Sequence variants of a nanobody against a DUF1795 domain-containing protein

The surface covered by the nanobody combined helices, strands and loops of a DUF1795 domain-containing protein from Pseudonocardiaceae. It included an acidic stretch of helix, strands bearing both aliphatic and polar side chains, and neighbouring loops rich in small residues. All structures and binding effects described here were predicted by computation, and none was measured.

Target sequence: MVATLPVPIEFSLPAGWLSAPPDEVGAGGSAFVALHPPASAGFTANITIAGEIRESYIPLAHVADEAVETLRRTDPDVRLGKRKESGSPENPGLTQSVRLSTVLDGRRLDVVQLQVFLGMWDKRDPRRRAVLHVVLSALPEQFDQVAEDFQKFVSTIRPEEGEHTR

Starting nanobody sequence: EVQLVESGGGVVQPGGSLRLSCAASGFILSTGINYWYRQAAGIERELIASISSDGSTNYVDSVKGRFTISRDNSENTMYLQMNSLRAEDTGLYYCASFQFPNLALGIIYMYWGQGTLVTVSS

This is the structural model for those sequences.
Amino acid sequence: MVATLPVPIEFSLPAGWLSAPPDEVGAGGSAFVALHPPASAGFTANITIAGEIRESYIPLAHVADEAVETLRRTDPDVRLGKRKESGSPENPGLTQSVRLSTVLDGRRLDVVQLQVFLGMWDKRDPRRRAVLHVVLSALPEQFDQVAEDFQKFVSTIRPEEGEHTR
Amino acid sequence: EVQLVESGGGVVQPGGSLRLSCAASGFILSTGINYWYRQAAGIERELIASISSDGSTNYVDSVKGRFTISRDNSENTMYLQMNSLRAEDTGLYYCASFQFPNLALGIIYMYWGQGTLVTVSS
Repeated sequence: MVATLPVPIEFSLPAGWLSAPPDEVGAGGSAFVALHPPASAGFTANITIAGEIRESYIPLAHVADEAVETLRRTDPDVRLGKRKESGSPENPGLTQSVRLSTVLDGRRLDVVQLQVFLGMWDKRDPRRRAVLHVVLSALPEQFDQVAEDFQKFVSTIRPEEGEHTR
Repeated sequence: EVQLVESGGGVVQPGGSLRLSCAASGFILSTGINYWYRQAAGIERELIASISSDGSTNYVDSVKGRFTISRDNSENTMYLQMNSLRAEDTGLYYCASFQFPNLALGIIYMYWGQGTLVTVSS
């Protein structure tokens, strides 16, 4: 099953990143997956994009809190790090870091996430907005390699022009 | 111990054929999505073919009709049959396997082979 975004978007992947075809990953509600292949076998740093429609009065902080609570129901060792809000009323943003500590195949696995929430105002119905959930996942030792790439990637995300204008 | 081992690369004339193999050990190919990538000199690695856990295949336009990916689950091996080869097919061919132990937590493992060289020249 391919998840779809609530609005069409465009973006540019940084050098060294590969897209995974959405049909093939079945990505658990993600519409897009990008991979940073390691030099050898191992954990693959990745970027996922998902999206939903929310009432515009719901703050991004509330959406971000729900995301943490959902993770905690699956992995009770989830730890919320720093959170920062940014952007404009029409295009608000929120970034937060999250750490997961879990056991996979008998081994401890620590994963660091940068979670970015982007609100995109719908000119046709300002009472509702699209919220993109853009997540970088990496091992702590990989993070310095990919964090700058992720920030650049997020800065390229824009609504696609002209499609479906009525 | 996880390995992907490619074989079957070599030098071939334009219009010729090669069959690449990728044998996996330490994990099961059919539980994920398996890939062939290629990399020409000075260019980023590109996906050219994939086969998913259910056997569905996809190809980029430049190889459709000429290349066929397949998988033998009993041998834990996948293949890339390359026909009607062209000079632009020259490059290092990698097999890879994308496994999803827990995508909801962002846990993705990619396994790579070392690559096998394909040279198409007269």

Residues were numbered sequentially along each chain, without an antibody numbering scheme. In the starting model, the binder's first two complementarity-determining regions, CDR1 and CDR2, met the target at Glu24 and Val25, while CDR3 ran alongside target residues Gly42 to Asn46. Each step introduced mutations into the template, meaning the best nanobody design up to that point, and was judged against it.

1. The mutation p.Ser53Ala removed the hydroxyl from a CDR2 serine that had no stable contact with the target. The change was expected to help, and the variant became the template. Ala53 only grazed target Glu24, and binder Ile33 lost its packing against that glutamate, so the contacts offered no clear explanation for the gain.

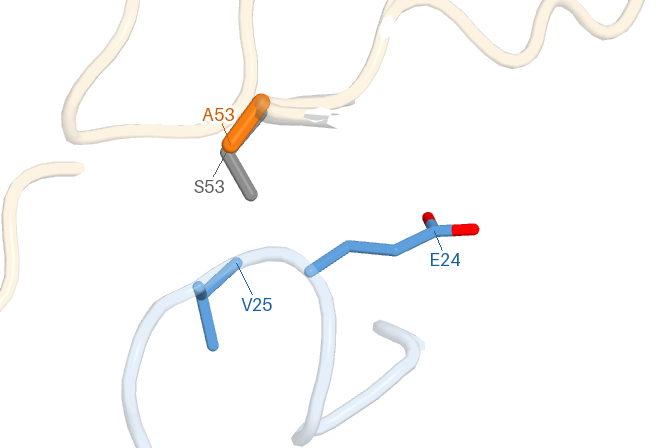
The p.Ser53Ala site, with the earlier binder superposed on the new pose, the old side chain in gray, the new one in orange, and target Glu24 and Val25 in blue. Throughout, dashed lines are the polar contacts of just the one model drawn; the description keeps to bonds found in a majority of the models.

2. This step paired p.Ser52Asp in CDR2 with p.Gly106Pro in CDR3. Ser52 had packed against and hydrogen-bonded to target Glu24, and the backbone of Gly106 had hydrogen-bonded to target Asn46. The variant was expected to be a far weaker binder. It could not be placed reliably on the target. Aspartate may have repelled the glutamate, and proline, which restricts the backbone and lacks an amide hydrogen, may have distorted CDR3, but the two effects could not be separated.

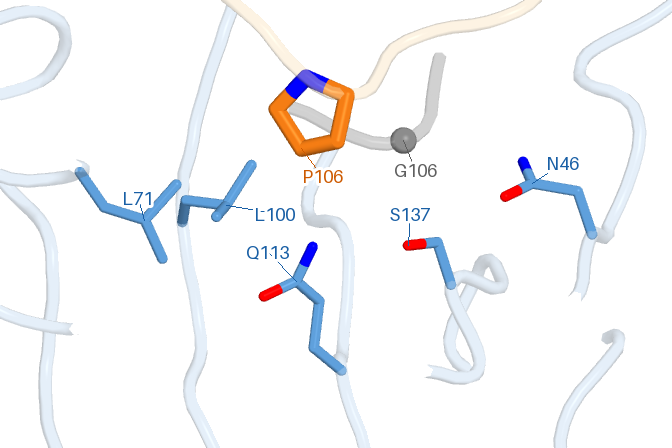
The p.Gly106Pro site with target Asn46, Leu71, Leu100, Gln113 and Ser137.

3. Within CDR3, p.Phe100Trp replaced a ring that rested on target Val25, and p.Gly106Phe replaced the glycine bonded to target Asn46. Together they were expected to hurt severely. No dependable model of the complex emerged. Both mutations added bulk, and either could have kept the loop from settling against the target.

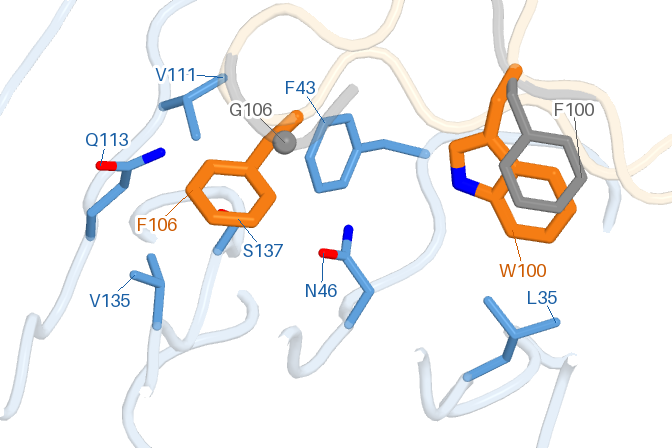
The p.Gly106Phe and p.Phe100Trp variant superposed on the earlier pose, near target Leu35, Phe43, Asn46 and Gln113.

4. The single mutation p.Leu103Ser altered a CDR3 leucine that lay against target Ala27. A much weaker binder was expected, and its position on the target was uncertain. The leucine probably supplied nonpolar cover for this target loop, or support for CDR3 itself, that a small polar serine could not.

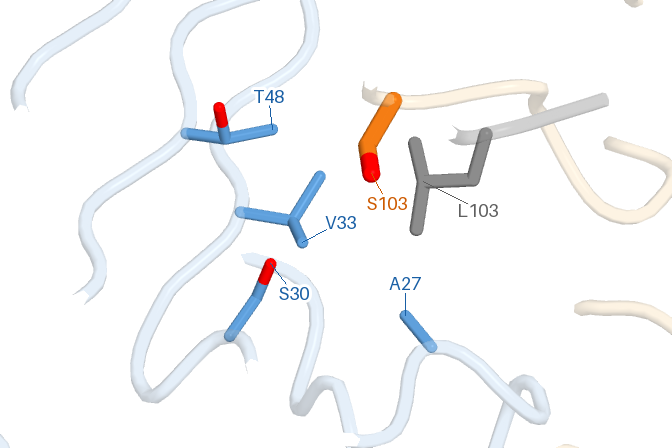
The p.Leu103Ser variant superposed on the earlier pose, with target Ala27, Ser30, Val33 and Thr48.

5. Further along CDR3, p.Tyr109Asp exchanged a tyrosine that packed against target Gly42, Phe43 and Leu104. This mutation alone was expected to hurt greatly. No reliable arrangement of the two proteins was obtained. The likely cause was the loss of a broad aromatic surface, together with the cost of bringing a charge onto a hydrophobic patch.

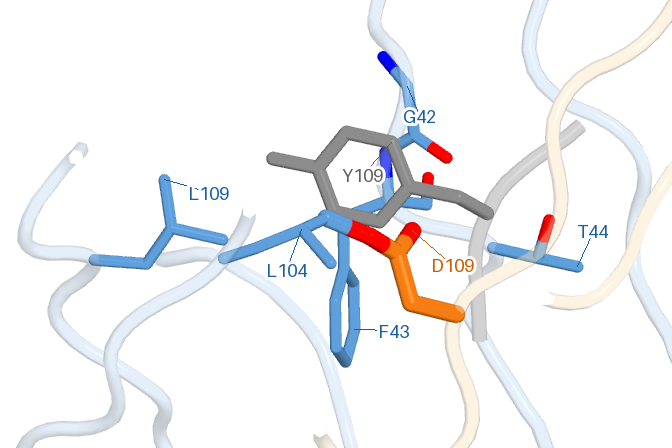
The p.Tyr109Asp site with target Gly42, Phe43, Thr44, Leu104 and Leu109.

6. Here p.Asp54Arg in CDR2 accompanied p.Ile108Ala in CDR3. Asp54 had touched target Glu24, placing like charges close together. Ile108 had packed against target Leu35, Thr44 and Asn46 and shared a main-chain hydrogen bond with that threonine. The variant was expected to be a stronger binder, and both mutations were carried forward. Arg54 packed against target Asp23 and Glu24 and formed a salt bridge with the aspartate, while Ala108 kept only the main-chain bond. Among other shifts, binder Ala53 gained a backbone hydrogen bond to target Glu24, binder Val2 reached target Asp105, and binder Phe98 took the place of Phe100 as a contact of target Val25. Turning repulsion into attraction plausibly contributed, and alanine may have let the two backbones lie together more easily, although neither mutation was tested alone.

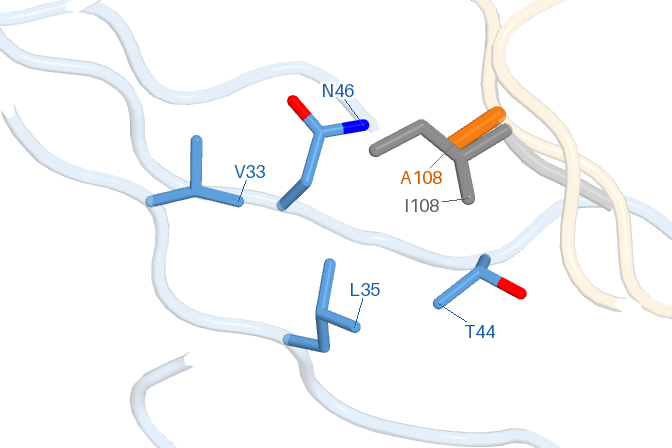
The p.Ile108Ala site with target Val33, Leu35, Thr44 and Asn46.

7. The mutations p.Ser56Asn and p.Met110Tyr changed a CDR2 serine hydrogen-bonded to target Glu24 and a CDR3 methionine whose backbone paired with that of target Gly42. The combination was expected to help and entered the template. Asn56 kept the hydrogen bond and also packed against the glutamate, while Tyr110 preserved the backbone pairing. The longer amide side chain may have fitted the glutamate more closely, but the contacts did not reveal whether the tyrosine contributed.

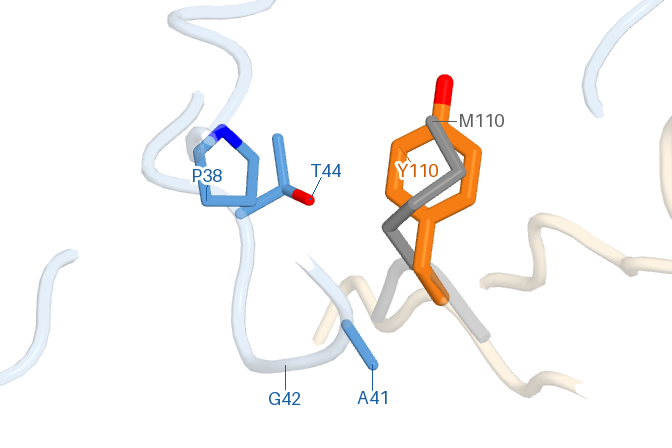
The p.Met110Tyr site with target Pro38, Ala41, Gly42 and Thr44.

8. In this step p.Ser52Asp was combined with p.Phe98Leu. Ser52 had hydrogen-bonded to target Glu24, and Phe98 in CDR3 had spanned target Val25, Leu35 and Thr44. The result was expected to be a far weaker binder, for which no trustworthy binding geometry was found. Repulsion between carboxylates was again a plausible cause, perhaps compounded by the smaller side chain at position 98.

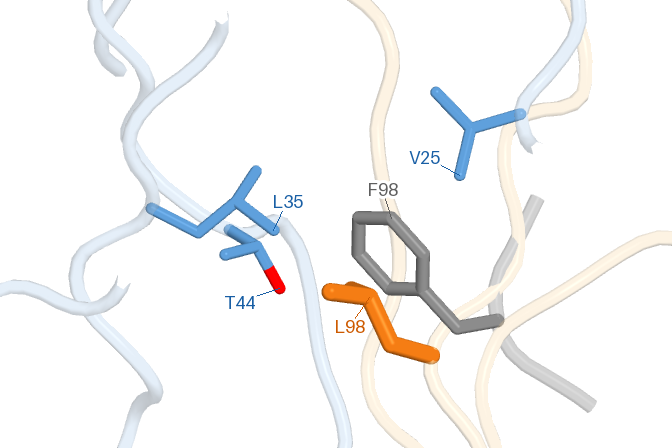
The p.Phe98Leu site with target Val25, Leu35 and Thr44.

9. With p.Ala108Leu, a larger aliphatic residue replaced an alanine whose only contact was its main-chain bond to target Thr44. The mutation was expected to hurt badly, and the complex could no longer be modelled with confidence. Leucine probably crowded the paired backbones. Isoleucine had been accommodated here in earlier templates, so side-chain shape or the surrounding mutations may have mattered as well as size.

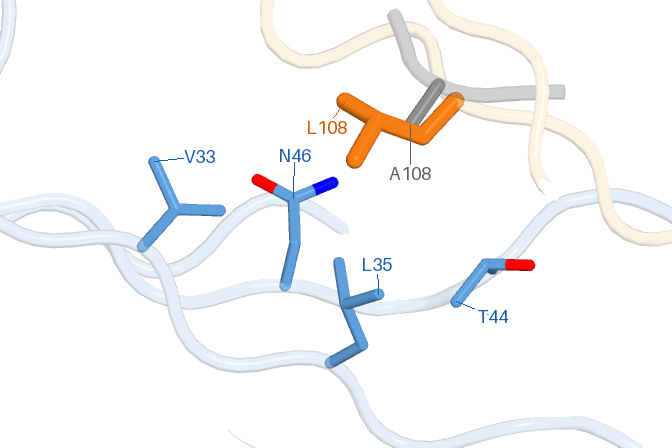
The p.Ala108Leu site with target Val33, Leu35, Thr44 and Asn46.

10. Two CDR2 mutations, p.Ser52Gln and p.Arg54Trp, replaced the serine bonded to target Glu24 and the arginine paired with target Asp23. They were expected to yield a much weaker binder. Its placement was too uncertain for contacts to be assigned. Tryptophan could not form the salt bridge, and glutamine may have been too long for the space that serine had occupied.

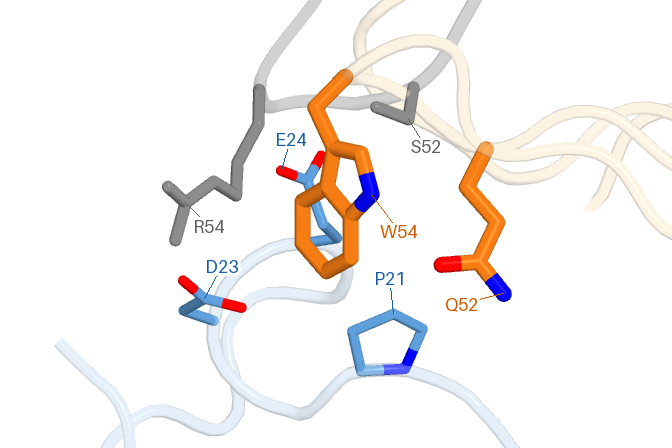
The p.Arg54Trp and p.Ser52Gln sites with target Pro21, Asp23 and Glu24.

11. The mutation p.Arg54His was made alongside p.Leu103Ile. Arg54 had engaged target Asp23 and Glu24, and Leu103 had touched target Ala27. The pair was expected to hurt markedly. His54 still packed against the glutamate but made no salt bridge, whereas Ile103 retained the alanine contact. Binder Val2, Pro101 and Leu105 lost their packing on target Asp105, Leu104 and Asp75, respectively. The shorter, mostly neutral histidine offered the most direct explanation, although branching near the backbone at position 103 could also have shifted CDR3.

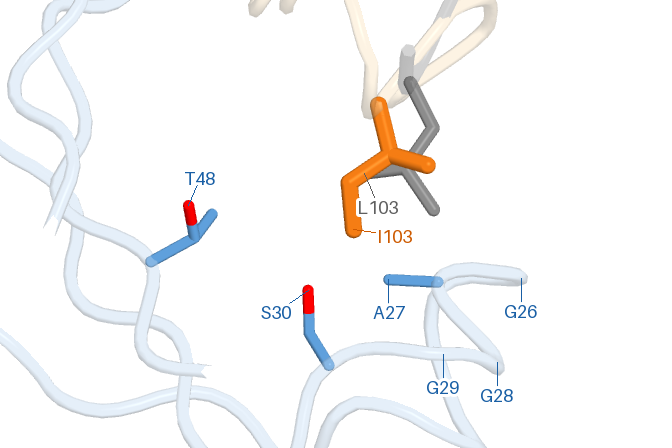
The p.Leu103Ile site with target residues Gly26 to Ser30 and Thr48.

12. In CDR3, p.Phe98His was joined by p.Leu105Thr. Phe98 had covered target Val25, Leu35 and Thr44. Leu105 had nestled among target Thr74, Asp75, Leu100 and Thr102, with its backbone bonded to target Gln113. A far weaker binder was expected, and no credible bound position was obtained. Both replacements were smaller and more polar, which suggested a loss of hydrophobic packing at one or both sites.

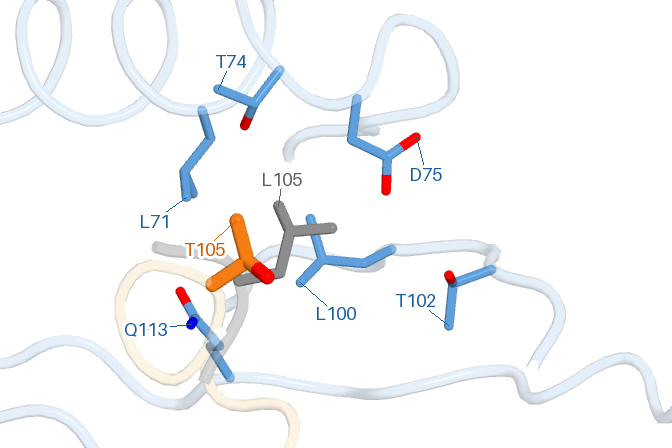
The p.Leu105Thr site with target Leu71, Thr74, Asp75, Leu100, Thr102 and Gln113.

13. This step combined p.Ala53Asp with p.Ile107Leu. Ala53 had packed against target Glu24 and bonded to its backbone, while Ile107 in CDR3 had rested on target Phe43 and Leu109. The mutations were expected to hurt greatly. Asp53 stayed against the glutamate without the backbone bond, and Leu107 exchanged the isoleucine's partners for target Thr102. Binder Arg54 also lost its packing on target Glu24, and new contacts from binder Leu103 and Tyr110 evidently did not compensate. Either a negative charge beside the acidic helix or the altered branching at position 107 could have been responsible.

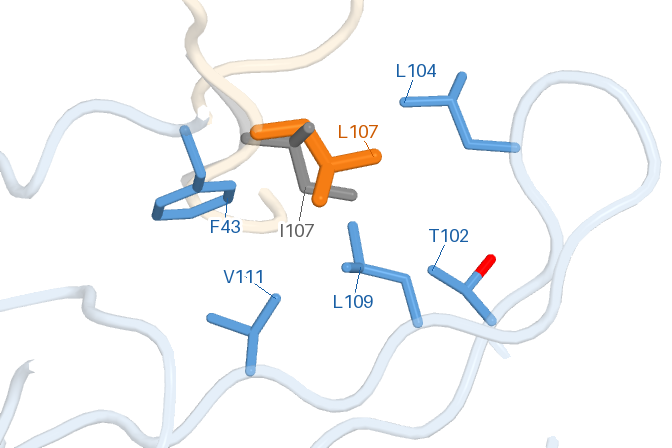
The p.Ile107Leu site with target Phe43, Thr102, Leu104, Leu109 and Val111.

14. The pair p.Phe98Leu and p.Ala108Val changed the ring lying over target Val25, Leu35 and Thr44 and the alanine bonded to that threonine. This variant was expected to be a weaker binder. Leu98 no longer reached target Val25, while Val108 kept the main-chain bond and added packing on target Thr44 and Asn46. Binder Phe100 and Ile107 found additional partners, but binder Ala53 lost its contacts with target Glu24. The added CDR3 packing apparently did not offset a looser fit at the acidic helix.

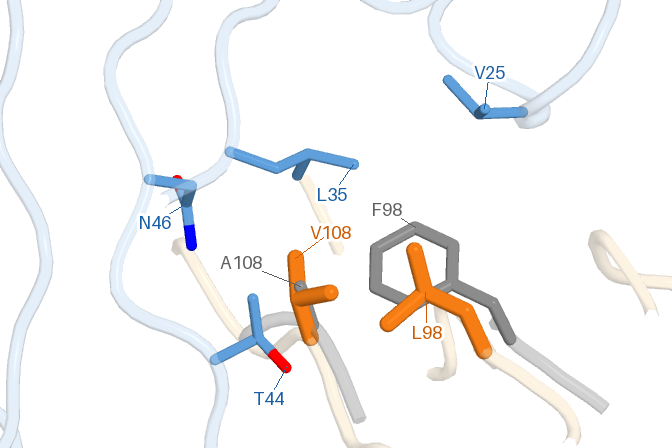
The p.Ala108Val and p.Phe98Leu sites with target Val25, Leu35, Thr44 and Asn46.

15. Next, p.Ser52Thr altered the serine bonded to target Glu24, and p.Phe98Leu again removed the ring from target Val25, Leu35 and Thr44. The combination was expected to hurt severely. Thr52 reproduced the serine's contacts, but Leu98 fell short of target Val25, binder Ala53 disengaged from target Glu24, and binder Asn56 no longer packed against that glutamate. The losses shared with step 14 suggested that Phe98 helped to seat CDR2, and the extra methyl group of threonine may have added to the disturbance.

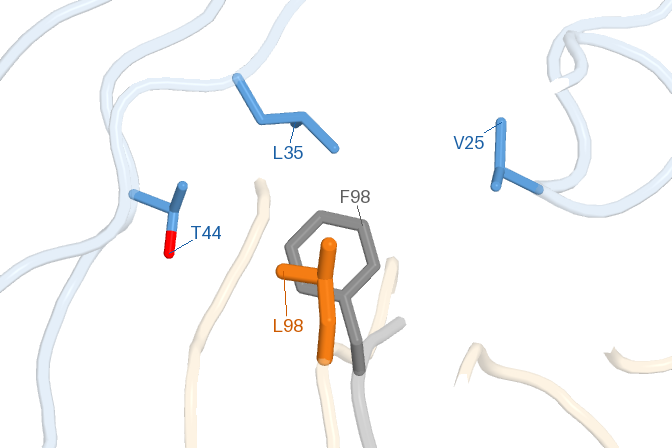
The p.Phe98Leu site beside target Val25, Leu35 and Thr44.

16. The mutation p.Ile33Lys in CDR1 was paired with p.Ala104Ile in CDR3. Ile33 had packed against target Val25, and Ala104 had only brushed target Leu71 and Gln113. A stronger binder was expected, and the template took up both mutations. Lys33 maintained the valine contact, while Ile104 lightly touched target Thr70, Leu71, Thr74 and Gln113. Lysine may have complemented the nearby acidic residues, although no salt bridge appeared, and isoleucine may have covered more surface. The contacts changed too little to distinguish these possibilities.

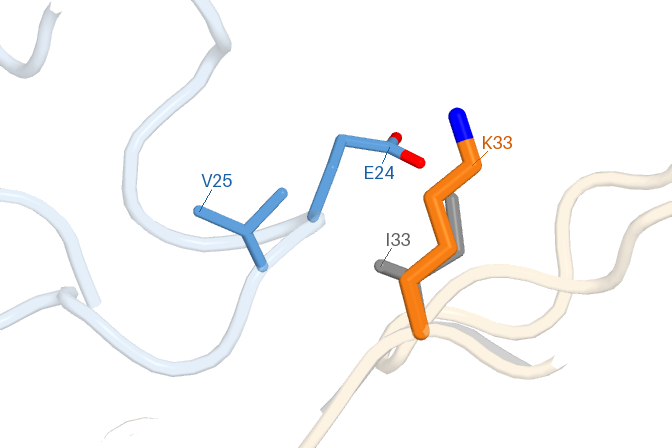
The p.Ile33Lys site with target Glu24 and Val25.

17. The mutations p.Phe98Asp and p.Gly106His replaced the ring covering target Val25, Leu35 and Thr44 and the glycine bonded to target Asn46. The variant was expected to be a much weaker binder, and its mode of binding remained unresolved. A charge on a largely nonpolar patch, a bulky residue in place of glycine, or both could have accounted for this.

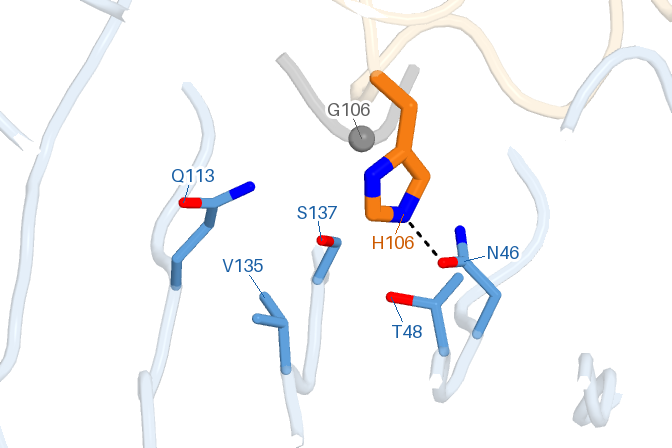
The p.Gly106His site with target Asn46, Thr48, Gln113, Val135 and Ser137.

The best design of the series was the template from step 16, which carried p.Ile33Lys, p.Ser53Ala, p.Asp54Arg, p.Ser56Asn, p.Ala104Ile, p.Ile108Ala and p.Met110Tyr. It was expected to be a far stronger binder than the starting nanobody, and its interface was modelled with confidence.

Final nanobody sequence: EVQLVESGGGVVQPGGSLRLSCAASGFILSTGKNYWYRQAAGIERELIASISARGNTNYVDSVKGRFTISRDNSENTMYLQMNSLRAEDTGLYYCASFQFPNLILGIAYYYWGQGTLVTVSS

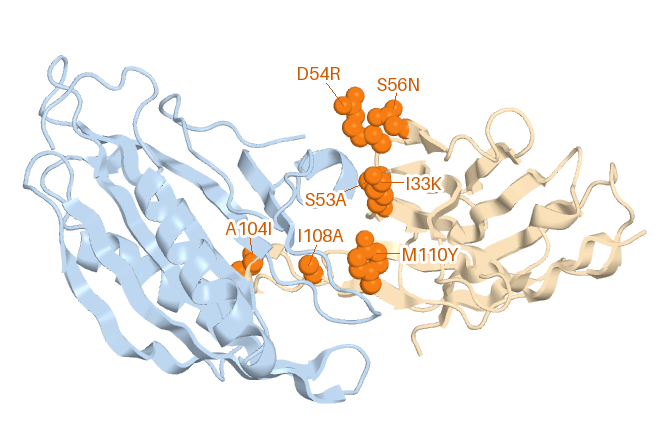
The whole final complex, with the target in pale blue, the binder in pale orange, and side chains that differ from the start as orange spheres.

At the target's acidic helix, the predictions favored a binder that offered hydrogen bonds and positive charge. Binder Ser52, Ala53 and Asn56 gathered around target Glu24, binder Arg54 paired with target Asp23, and binder Lys33 lay against target Val25. Along CDR3, they favored an unobstructed backbone, with Gly106, a small Ala108 and residue 110 bonded to target Asn46, Thr44 and Gly42, respectively. Large hydrophobic side chains of the binder flanked these bonds: Phe98 over target Val25 and Leu35, Leu103 on target Ala27, Leu105 beside target Leu100, and Ile107 and Tyr109 around target Phe43.

The clearest changes to avoid, each tested alone, were serine at binder position 103, leucine at 108 and aspartate at 109. Paired mutations gave less specific evidence, but the predictions also disfavored variants with acidic residues at binder positions 52 to 54, larger residues at 52 or 106, or replacements of Arg54, Phe98, Leu105 or Ile107.